User: The target is the UPF0102 protein EYQ27_14335 from Gemmatimonadota: MAVSPHHGPHALGRRGEQLAIQYLSAAGWTILAGNYRFGRREVDLVVRRAGLIAFVEVKTRAGDGYGRPEDALTWKKRREIEAVAAEYLVRHPVHEAQIRFDVIAIEVGPDRGVTRLEHIEDAWRPGWR

The starting design is a 63-residue minibinder: SNEELRRRVREFLKADDFRGAVRYLREEAKKPLSPEERRNVRSFYSIIAGIVESDEEHARRNR

Predicted structure:
């Protein structure tokens, strides 16, 4: 995938999303939507595999630091994704699907190669978690 | 109808009135429903009630 590095700060995010799509497709997920929006809210990816629909946020960073990607995901952002997920499910005919919220964390090295990709399944659940 | 159910719930969600959506769904659940309508009411309730629970948990922690 060719991504121009001079398109500003969003170019890394778009590359991260493209990499996440490639990873998820190779892992057998169907991409139902990208950059799905409801009002001012959005989620990066909506994907399905068998009876499971996952709402996926993609976090891309340069460097070699490993953190807990879900710790960088604020309550406000999680709540935003949950609201988008609710609207998606109301709007689209989905029967007997389990719902999950995932994070894909991607680290890109100095040469723009992927140094790490982590799919954090079930990264949070609405409510006390 | 399923179309009406979806429209009303989406209106609540657009207004950020998740508690209103839950109340509406509870009342709809008391009515005679087709099997498809009942599945939809259960599905919508499950995720929206979870959001309300998340809001209540957050408020308790930040009182």
């Amino acid at each position: 995938m060719a991504v121009s590095p001079h398109h500003g700060p969003h170019a890394l995010g778009r590359r991260g999303e493209q990499l996440a799509i490639q990873y998820l497709s190779a892992a057998g997920w169907t991409i139902l939507a990208g950059n799905y929006r409801f009002g001012r809210r959005e989620v990066d990816l909506v994907v399905r595999r068998a009876g499971l629909i996952a709402f996926v946020e993609v976090k891309t960073r340069a460097g070699d630091g490993y953190g807990r990607p879900e710790d960088a995901l604020t309550w406000k952002k999680r709540r935003e994704i949950e609201a988008v997920a609710a609207e998606y499910l109301v709007r689209h005919p989905v029967h007997e699907a389990q719902i999950r919220f995932d994070v894909i964390a991607i680290e890109v090295g100095p040469d723009r190669g992927v140094t790490r990709l982590e799919h954090i399944e079930d990264a949070w659940r609405p409510g006390w978690r | 109808s399923n179309e009406e159910l979806r429209r009303r719930v989406r209106e609540f969600l657009k207004a950020d009135d998740f508690r209103g959506a839950v109340r509406y769904l509870r009342e709809e659940a008391k009515k005679p429903l087709s099997p498809e309508e009942r599945r939809n009411v259960r599905s919508f309730y499950s995720i929206i009630a979870g959001i309300v629970e998340s809001d209540e948990e957050h408020a308790r922690r930040n009182r």

How does it sit on the target?

Reply: All structures and outcomes here are computed predictions, not experimental measurements. The binder has three helices and lies mostly along the target helix running from W75 to R91.

On its first helix, R6 and V9 rest against target V90, with R6 also hydrogen-bonding to that residue's backbone. Binder R10 forms a salt bridge with target E87 but sits near the target's positive R91. Binder L13 meets target F38, A86 and E87, and binder K14 also touches F38. In the following loop, D16 pairs with target R41, while F18 on the second helix lies against target R79 and A83.

Along the third helix, F44 meets target V90, I47 covers target A85, A86 and L89, and I51 leans on target R79 and E82. Binder D55 forms a salt bridge with that same R79, and binder S54 and H58 reach target W75.

User: Would you expect the replacement R6Y to loosen this binder's hold?

Reply: Yes, the predicted hold loosens. The tyrosine leaves target V90 for P93, giving up the arginine's backbone hydrogen bond, while binder N40 gains a hydrogen bond to target H95. The ring may fit poorly beside V90. The starting design remains the incumbent, meaning the best so far.

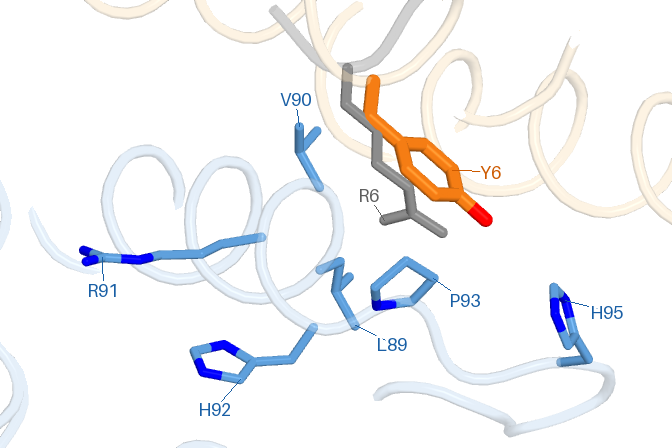
R6Y near target V90, P93 and H95, with the old side chain gray, the new one orange and target residues blue. Only one of the repeated predictions is pictured each time, with dashes for its possible hydrogen bonds; a bond that most other predictions lack is treated as absent in the text.

User: Is I51E likely to strengthen binding?

Reply: No, it probably weakens it greatly, and no reliable bound arrangement emerges. The isoleucine lies against target R79 and E82. A glutamate might pair with the arginine, but partly burying a charge beside E82 plausibly costs more.

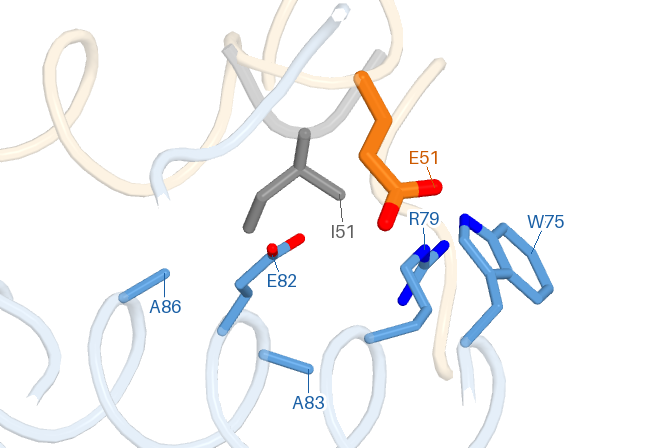
I51E laid onto the earlier design's pose, near target R79, E82 and A83.

User: Do D16Q and I51W together strengthen binding?

Reply: No, predicted binding gets much weaker, and the variant cannot be placed with confidence. Glutamine lacks the charge that pairs with target R41, and tryptophan may crowd target R79 and E82. This variant alone cannot apportion the blame.

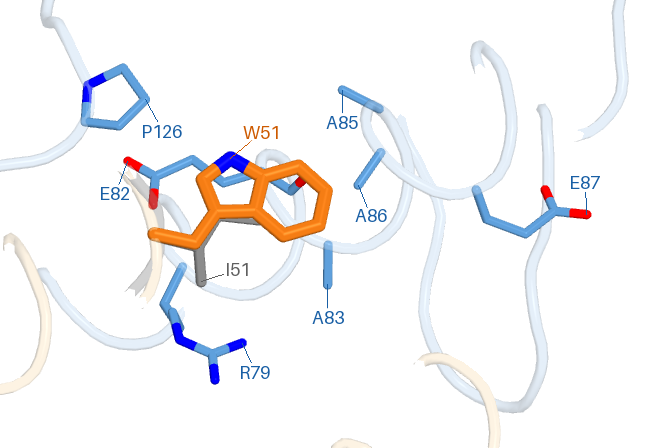
I51W laid onto the earlier design's pose, near target R79, E82 and P126.

User: Is the variant with L13R and D16S worse at binding than the incumbent?

Reply: Yes, it is predicted to be far worse, with no trustworthy pose. Presumably arginine suits the leucine's largely nonpolar seat by target F38 and A86 badly, while serine cannot keep the salt bridge to target R41.

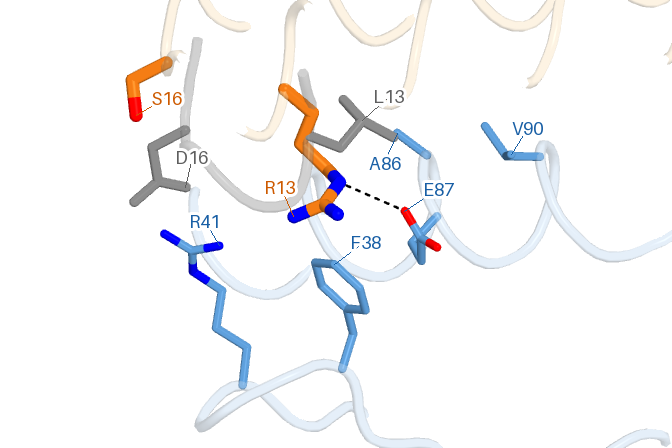
L13R and D16S with target F38, R41, A86 and E87.

User: Where does the R6E variant land relative to the incumbent?

Reply: On par in the predictions, so it is not kept. Glutamate loses the backbone hydrogen bond but still touches target V90 and adds R91. Binder R39 now meets target H95, and binder N40 and F44 meet target P93. That hydrogen bond therefore seems replaceable.

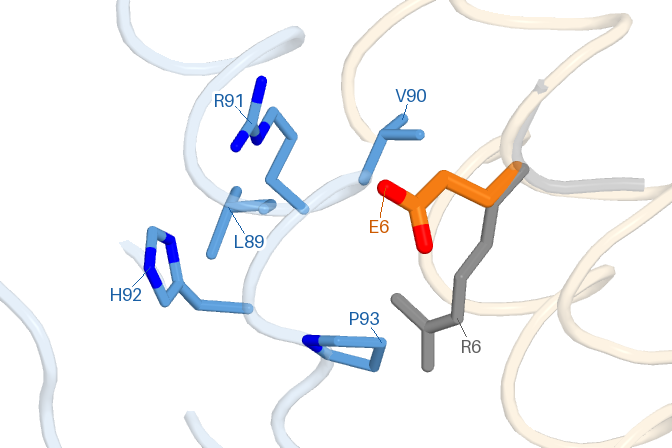
R6E beside target V90, R91 and P93.

User: Does D16A disrupt the binder's association with the target?

Reply: Yes, the modelled association is severely disrupted. Alanine only grazes target R41, and a new contact between binder I51 and target A83 does not compensate. Since this replacement comes alone, it is good evidence that the aspartate's salt bridge matters.

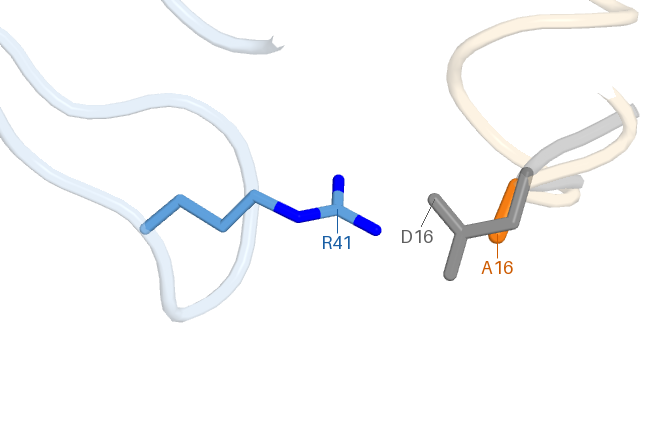
D16A beside target R41.

User: Would you expect R6E with D16Y to loosen the hold?

Reply: Yes, the computed hold loosens sharply. The tyrosine lies on target E80 and A83 instead of pairing with R41, and binder E6 touches target V90 without a hydrogen bond. Binder I47 and I51 also lose target A85 and R79, respectively. As R6E alone is neutral, D16Y is the likely cause.

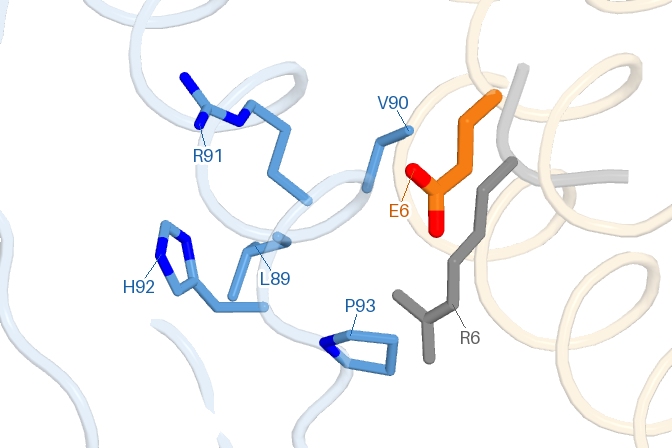
R6E near target L89, V90 and R91.

User: Is I51W by itself likely to strengthen binding?

Reply: No, it probably weakens it. Tryptophan keeps contact with target R79 and E82 and adds a backbone hydrogen bond with R79, but binder F18 loses touch with that arginine. The bulky ring may disturb neighbouring packing.

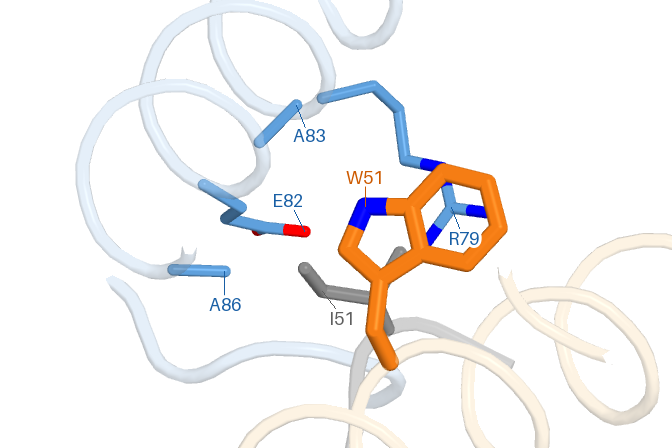
I51W among target R79, E82, A83 and A86.

User: Do R6L, L13E and F18I strengthen binding?

Reply: No, binding is expected to be much weaker, and the binder finds no convincing placement. A negative charge at binder position 13, beside target E87, is a plausible culprit. However, the arginine that bonds to target V90 and the ring over target A83 disappear too.

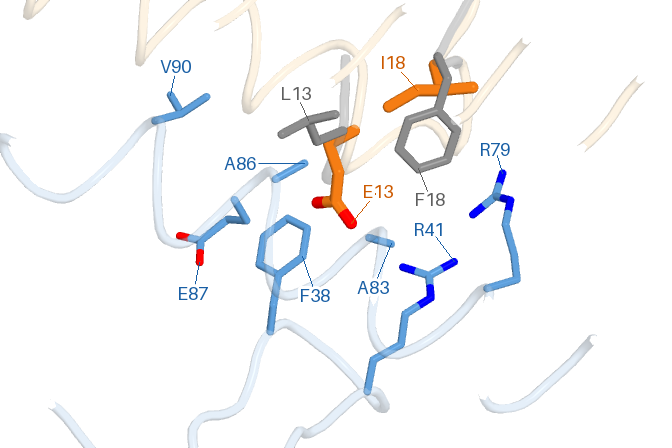
L13E and F18I laid onto the earlier design's pose, near target F38, A83 and E87.

User: Is the N40S variant worse at binding than the incumbent?

Reply: No, it is predicted to be better and becomes the incumbent. Neither asparagine nor serine at this third-helix position touches the target consistently. Binder R6 gains a hydrogen bond to the backbone of target L89, so the effect may be indirect, but the contacts do not settle why.

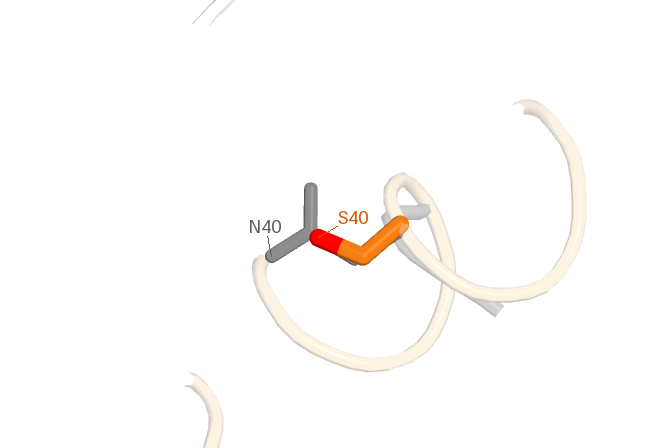
N40S, with no target residue close enough to be drawn.

User: Where does a variant with R6G, L13Y and D16W land?

Reply: Far below the incumbent in predicted binding, with no dependable pose. Glycine cannot make the arginine's hydrogen bonds to target L89 and V90, tyrosine adds bulk by target F38, and tryptophan removes the charge facing target R41. Judging from D16A, that last loss could suffice.

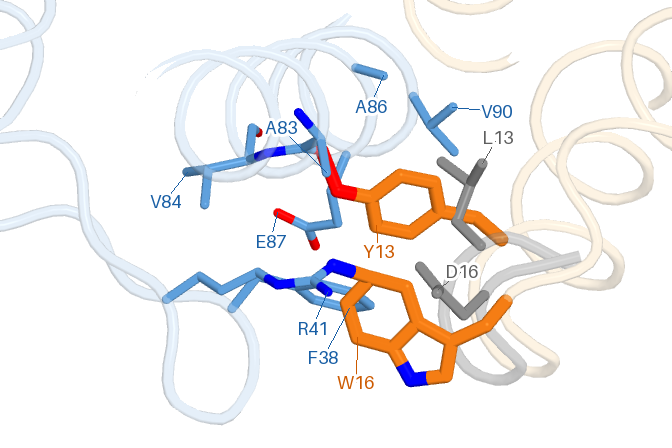
L13Y and D16W near target F38, R41, A83 and E87.

User: Do K14E and R61K disrupt the association?

Reply: No, the computed association is about the same, and neither is kept. Binder position 14 touches target F38 with either charge, suggesting that charge matters little there. Binder K61 approaches the like-charged target R129, where the arginine has no steady contact, and binder I47 picks up target I99.

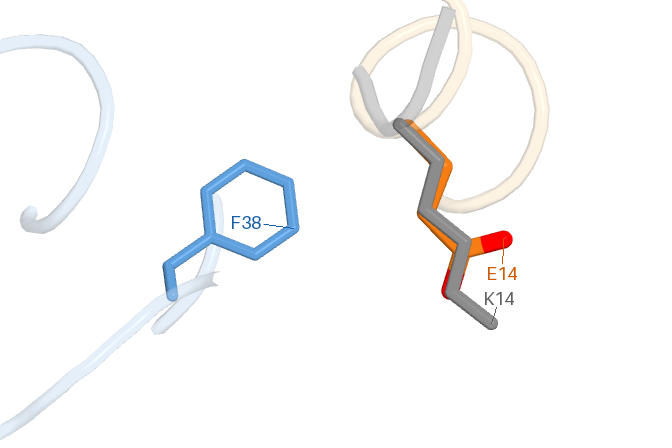
K14E beside target F38.

User: Would you expect R6F with F18V to loosen the hold?

Reply: Yes, it is predicted to loosen. Binder F6 touches target V90 and P93 but cannot make the arginine's hydrogen bonds, while the small valine loses target A83 and only brushes R79. Either could be responsible. A new salt bridge from binder D16 to target R79 and a backbone hydrogen bond from binder G50 to target G127 do not rescue the variant.

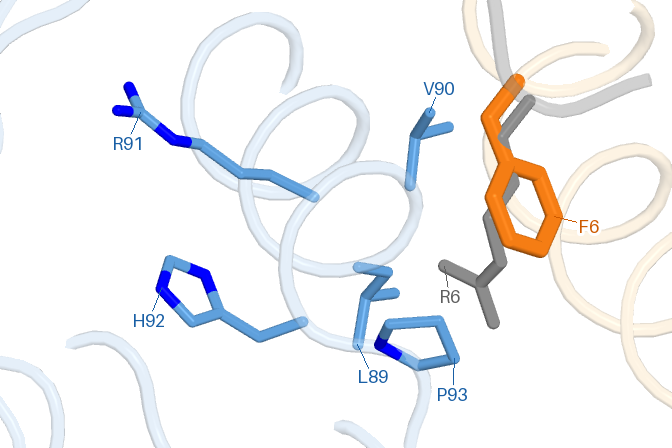
R6F near target L89, V90 and P93.

User: Are R10H, S43F and F44L likely to strengthen binding?

Reply: Yes, the predictions favor this variant, and all three carry forward. Histidine trades the salt bridge with target E87 for a hydrogen bond and rests on target V90 and R91, probably easing repulsion from R91. Where serine hardly reaches target L89, binder F43 covers the hydrophobic patch of target L89, V94 and I99. Binder L44 retains target L89 and V90.

Meanwhile, binder I47 shifts from target A85 and A86 to I99, and binder F18 loses target R79. Burying that patch is an attractive explanation, but no replacement is tested alone.

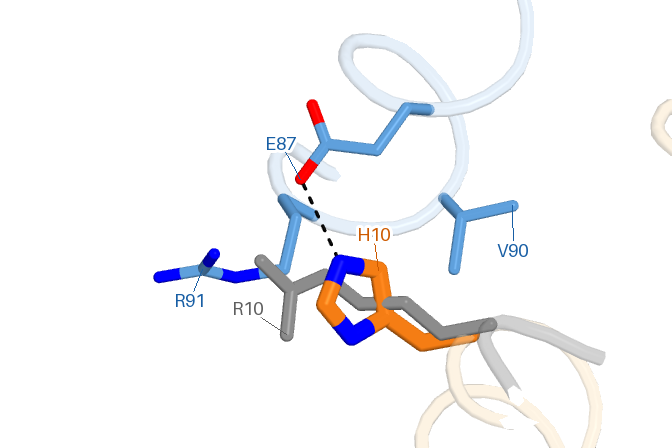
R10H with target E87, V90 and R91.

User: Do I47F and S54G strengthen binding?

Reply: Yes, modelled binding strengthens, making this the incumbent. The isoleucine reaches only target L89 and I99, whereas phenylalanine also spans A85, A86 and F101. Binder position 54 skims target W75 and G127 as either serine or glycine. Fuller hydrophobic packing may explain the gain, though the glycine's share is unknown.

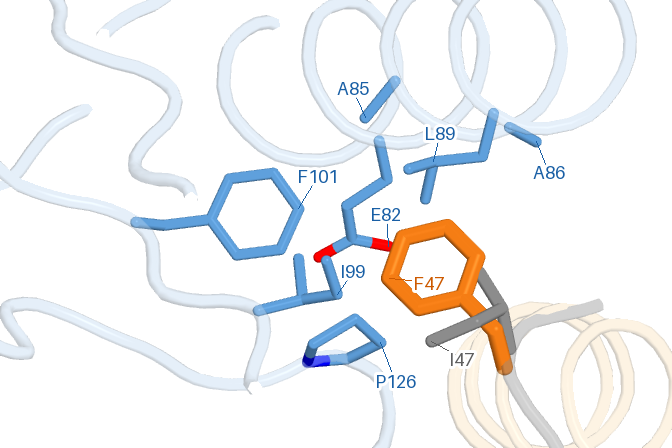
I47F among target A85, A86, L89, I99 and F101.

User: Is the variant with L13Y, L44F and G50D worse than the incumbent?

Reply: Yes, its predicted binding is worse. Tyrosine keeps the leucine's partners and adds target V90, but binder position 44 loses target L89, and binder F43 loses target V94. The aspartate touches target P126 without the glycine's backbone hydrogen bond to target G127. These larger side chains may collectively unsettle the fit.

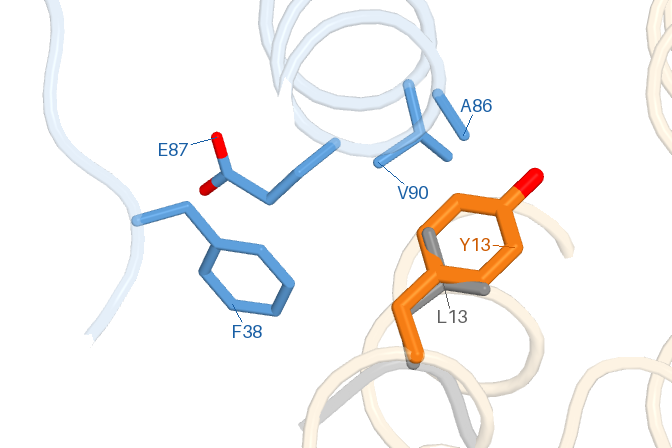
L13Y with target F38, A86, E87 and V90.

User: Where does a variant with K14E, R38A and E57R land?

Reply: Level with the incumbent in the predictions, so none is adopted. Binder position 14 again stays on target F38, and binder position 38 has no lasting contact either way. Binder R57 leans on target W128, where glutamate only grazes R129, with no evident net benefit.

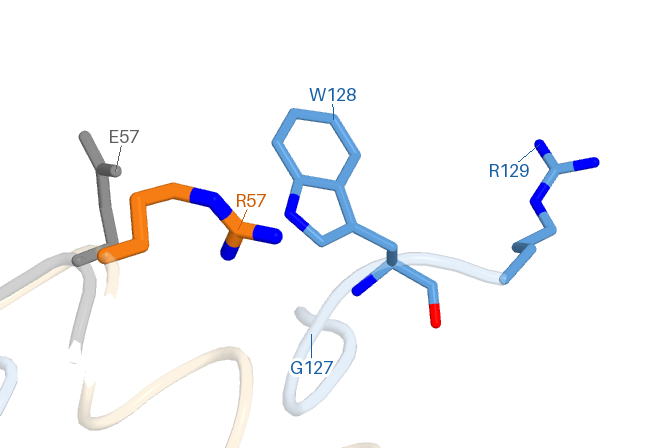
E57R near target G127, W128 and R129.

User: Does E57D disrupt the association?

Reply: No, association is expected to be essentially unaffected, and the incumbent stays. The shorter acid exchanges a glancing contact with target R129 for one with G127, while binder R61 settles against target R129. Position 57 appears peripheral.

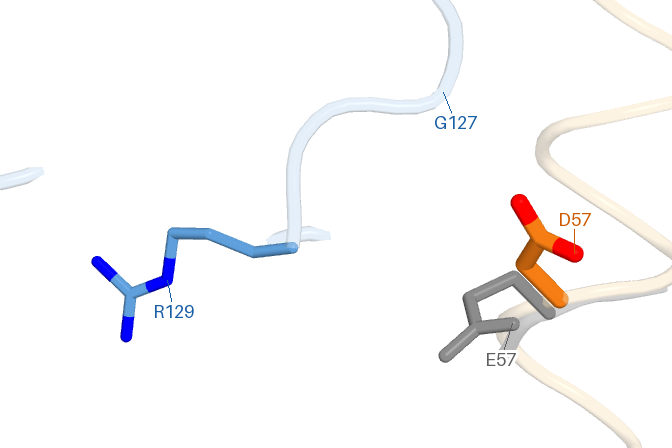
E57D near target G127 and R129.

User: Would you expect G50L, E57W and H58F to loosen the hold?

Reply: No, the predicted hold is about unchanged, and the incumbent stands. Leucine touches target P126 and preserves the backbone hydrogen bond with G127. Tryptophan lies on target R129, and phenylalanine takes over the histidine's contact with target W75. Extra nonpolar bulk at this edge seems to bring little.

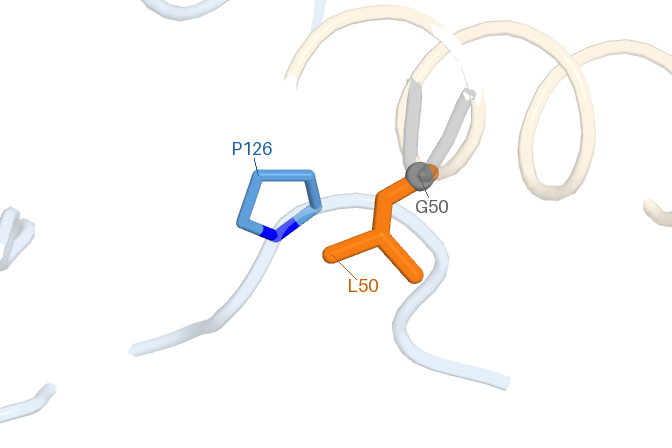
G50L beside target P126.

User: Which design is best overall?

Reply: The one carrying R10H, N40S, S43F, F44L, I47F and S54G, which has a confidently modelled interface and is predicted to bind far better than the start. Its sequence is: SNEELRRRVHEFLKADDFRGAVRYLREEAKKPLSPEERRSVRFLYSFIAGIVEGDEEHARRNR

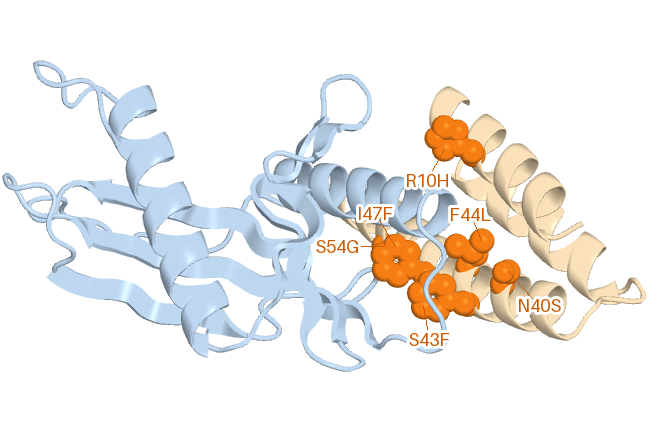
The whole final complex, with the target pale blue, the binder pale orange and side chains that differ from the start as orange spheres.

User: What does this target want from a binder?

Reply: The predictions favor hydrophobic coverage of target A85, A86, L89, V94, I99 and F101, supplied by phenylalanines at binder positions 43 and 47, with leucine at 44 alongside. They also favor histidine at binder position 10, by target E87 and R91. These gains come in groups, so individual credit is uncertain. Only serine at binder position 40 helps in isolation, apparently indirectly.

Around that core, they favor keeping binder D16 opposite target R41, and the moderately sized aliphatic L13 and I51 against the target helix. Every variant that changes one of these fares worse, although L13 is never changed alone. Binder F18 also looks worth retaining, on similarly indirect evidence. Binder position 6 accepts arginine or glutamate, while 14 and 57 appear tolerant.

The predictions argue against removing the negative charge at binder position 16, putting charges or large rings at 13 or 51, and placing aromatic side chains at 6.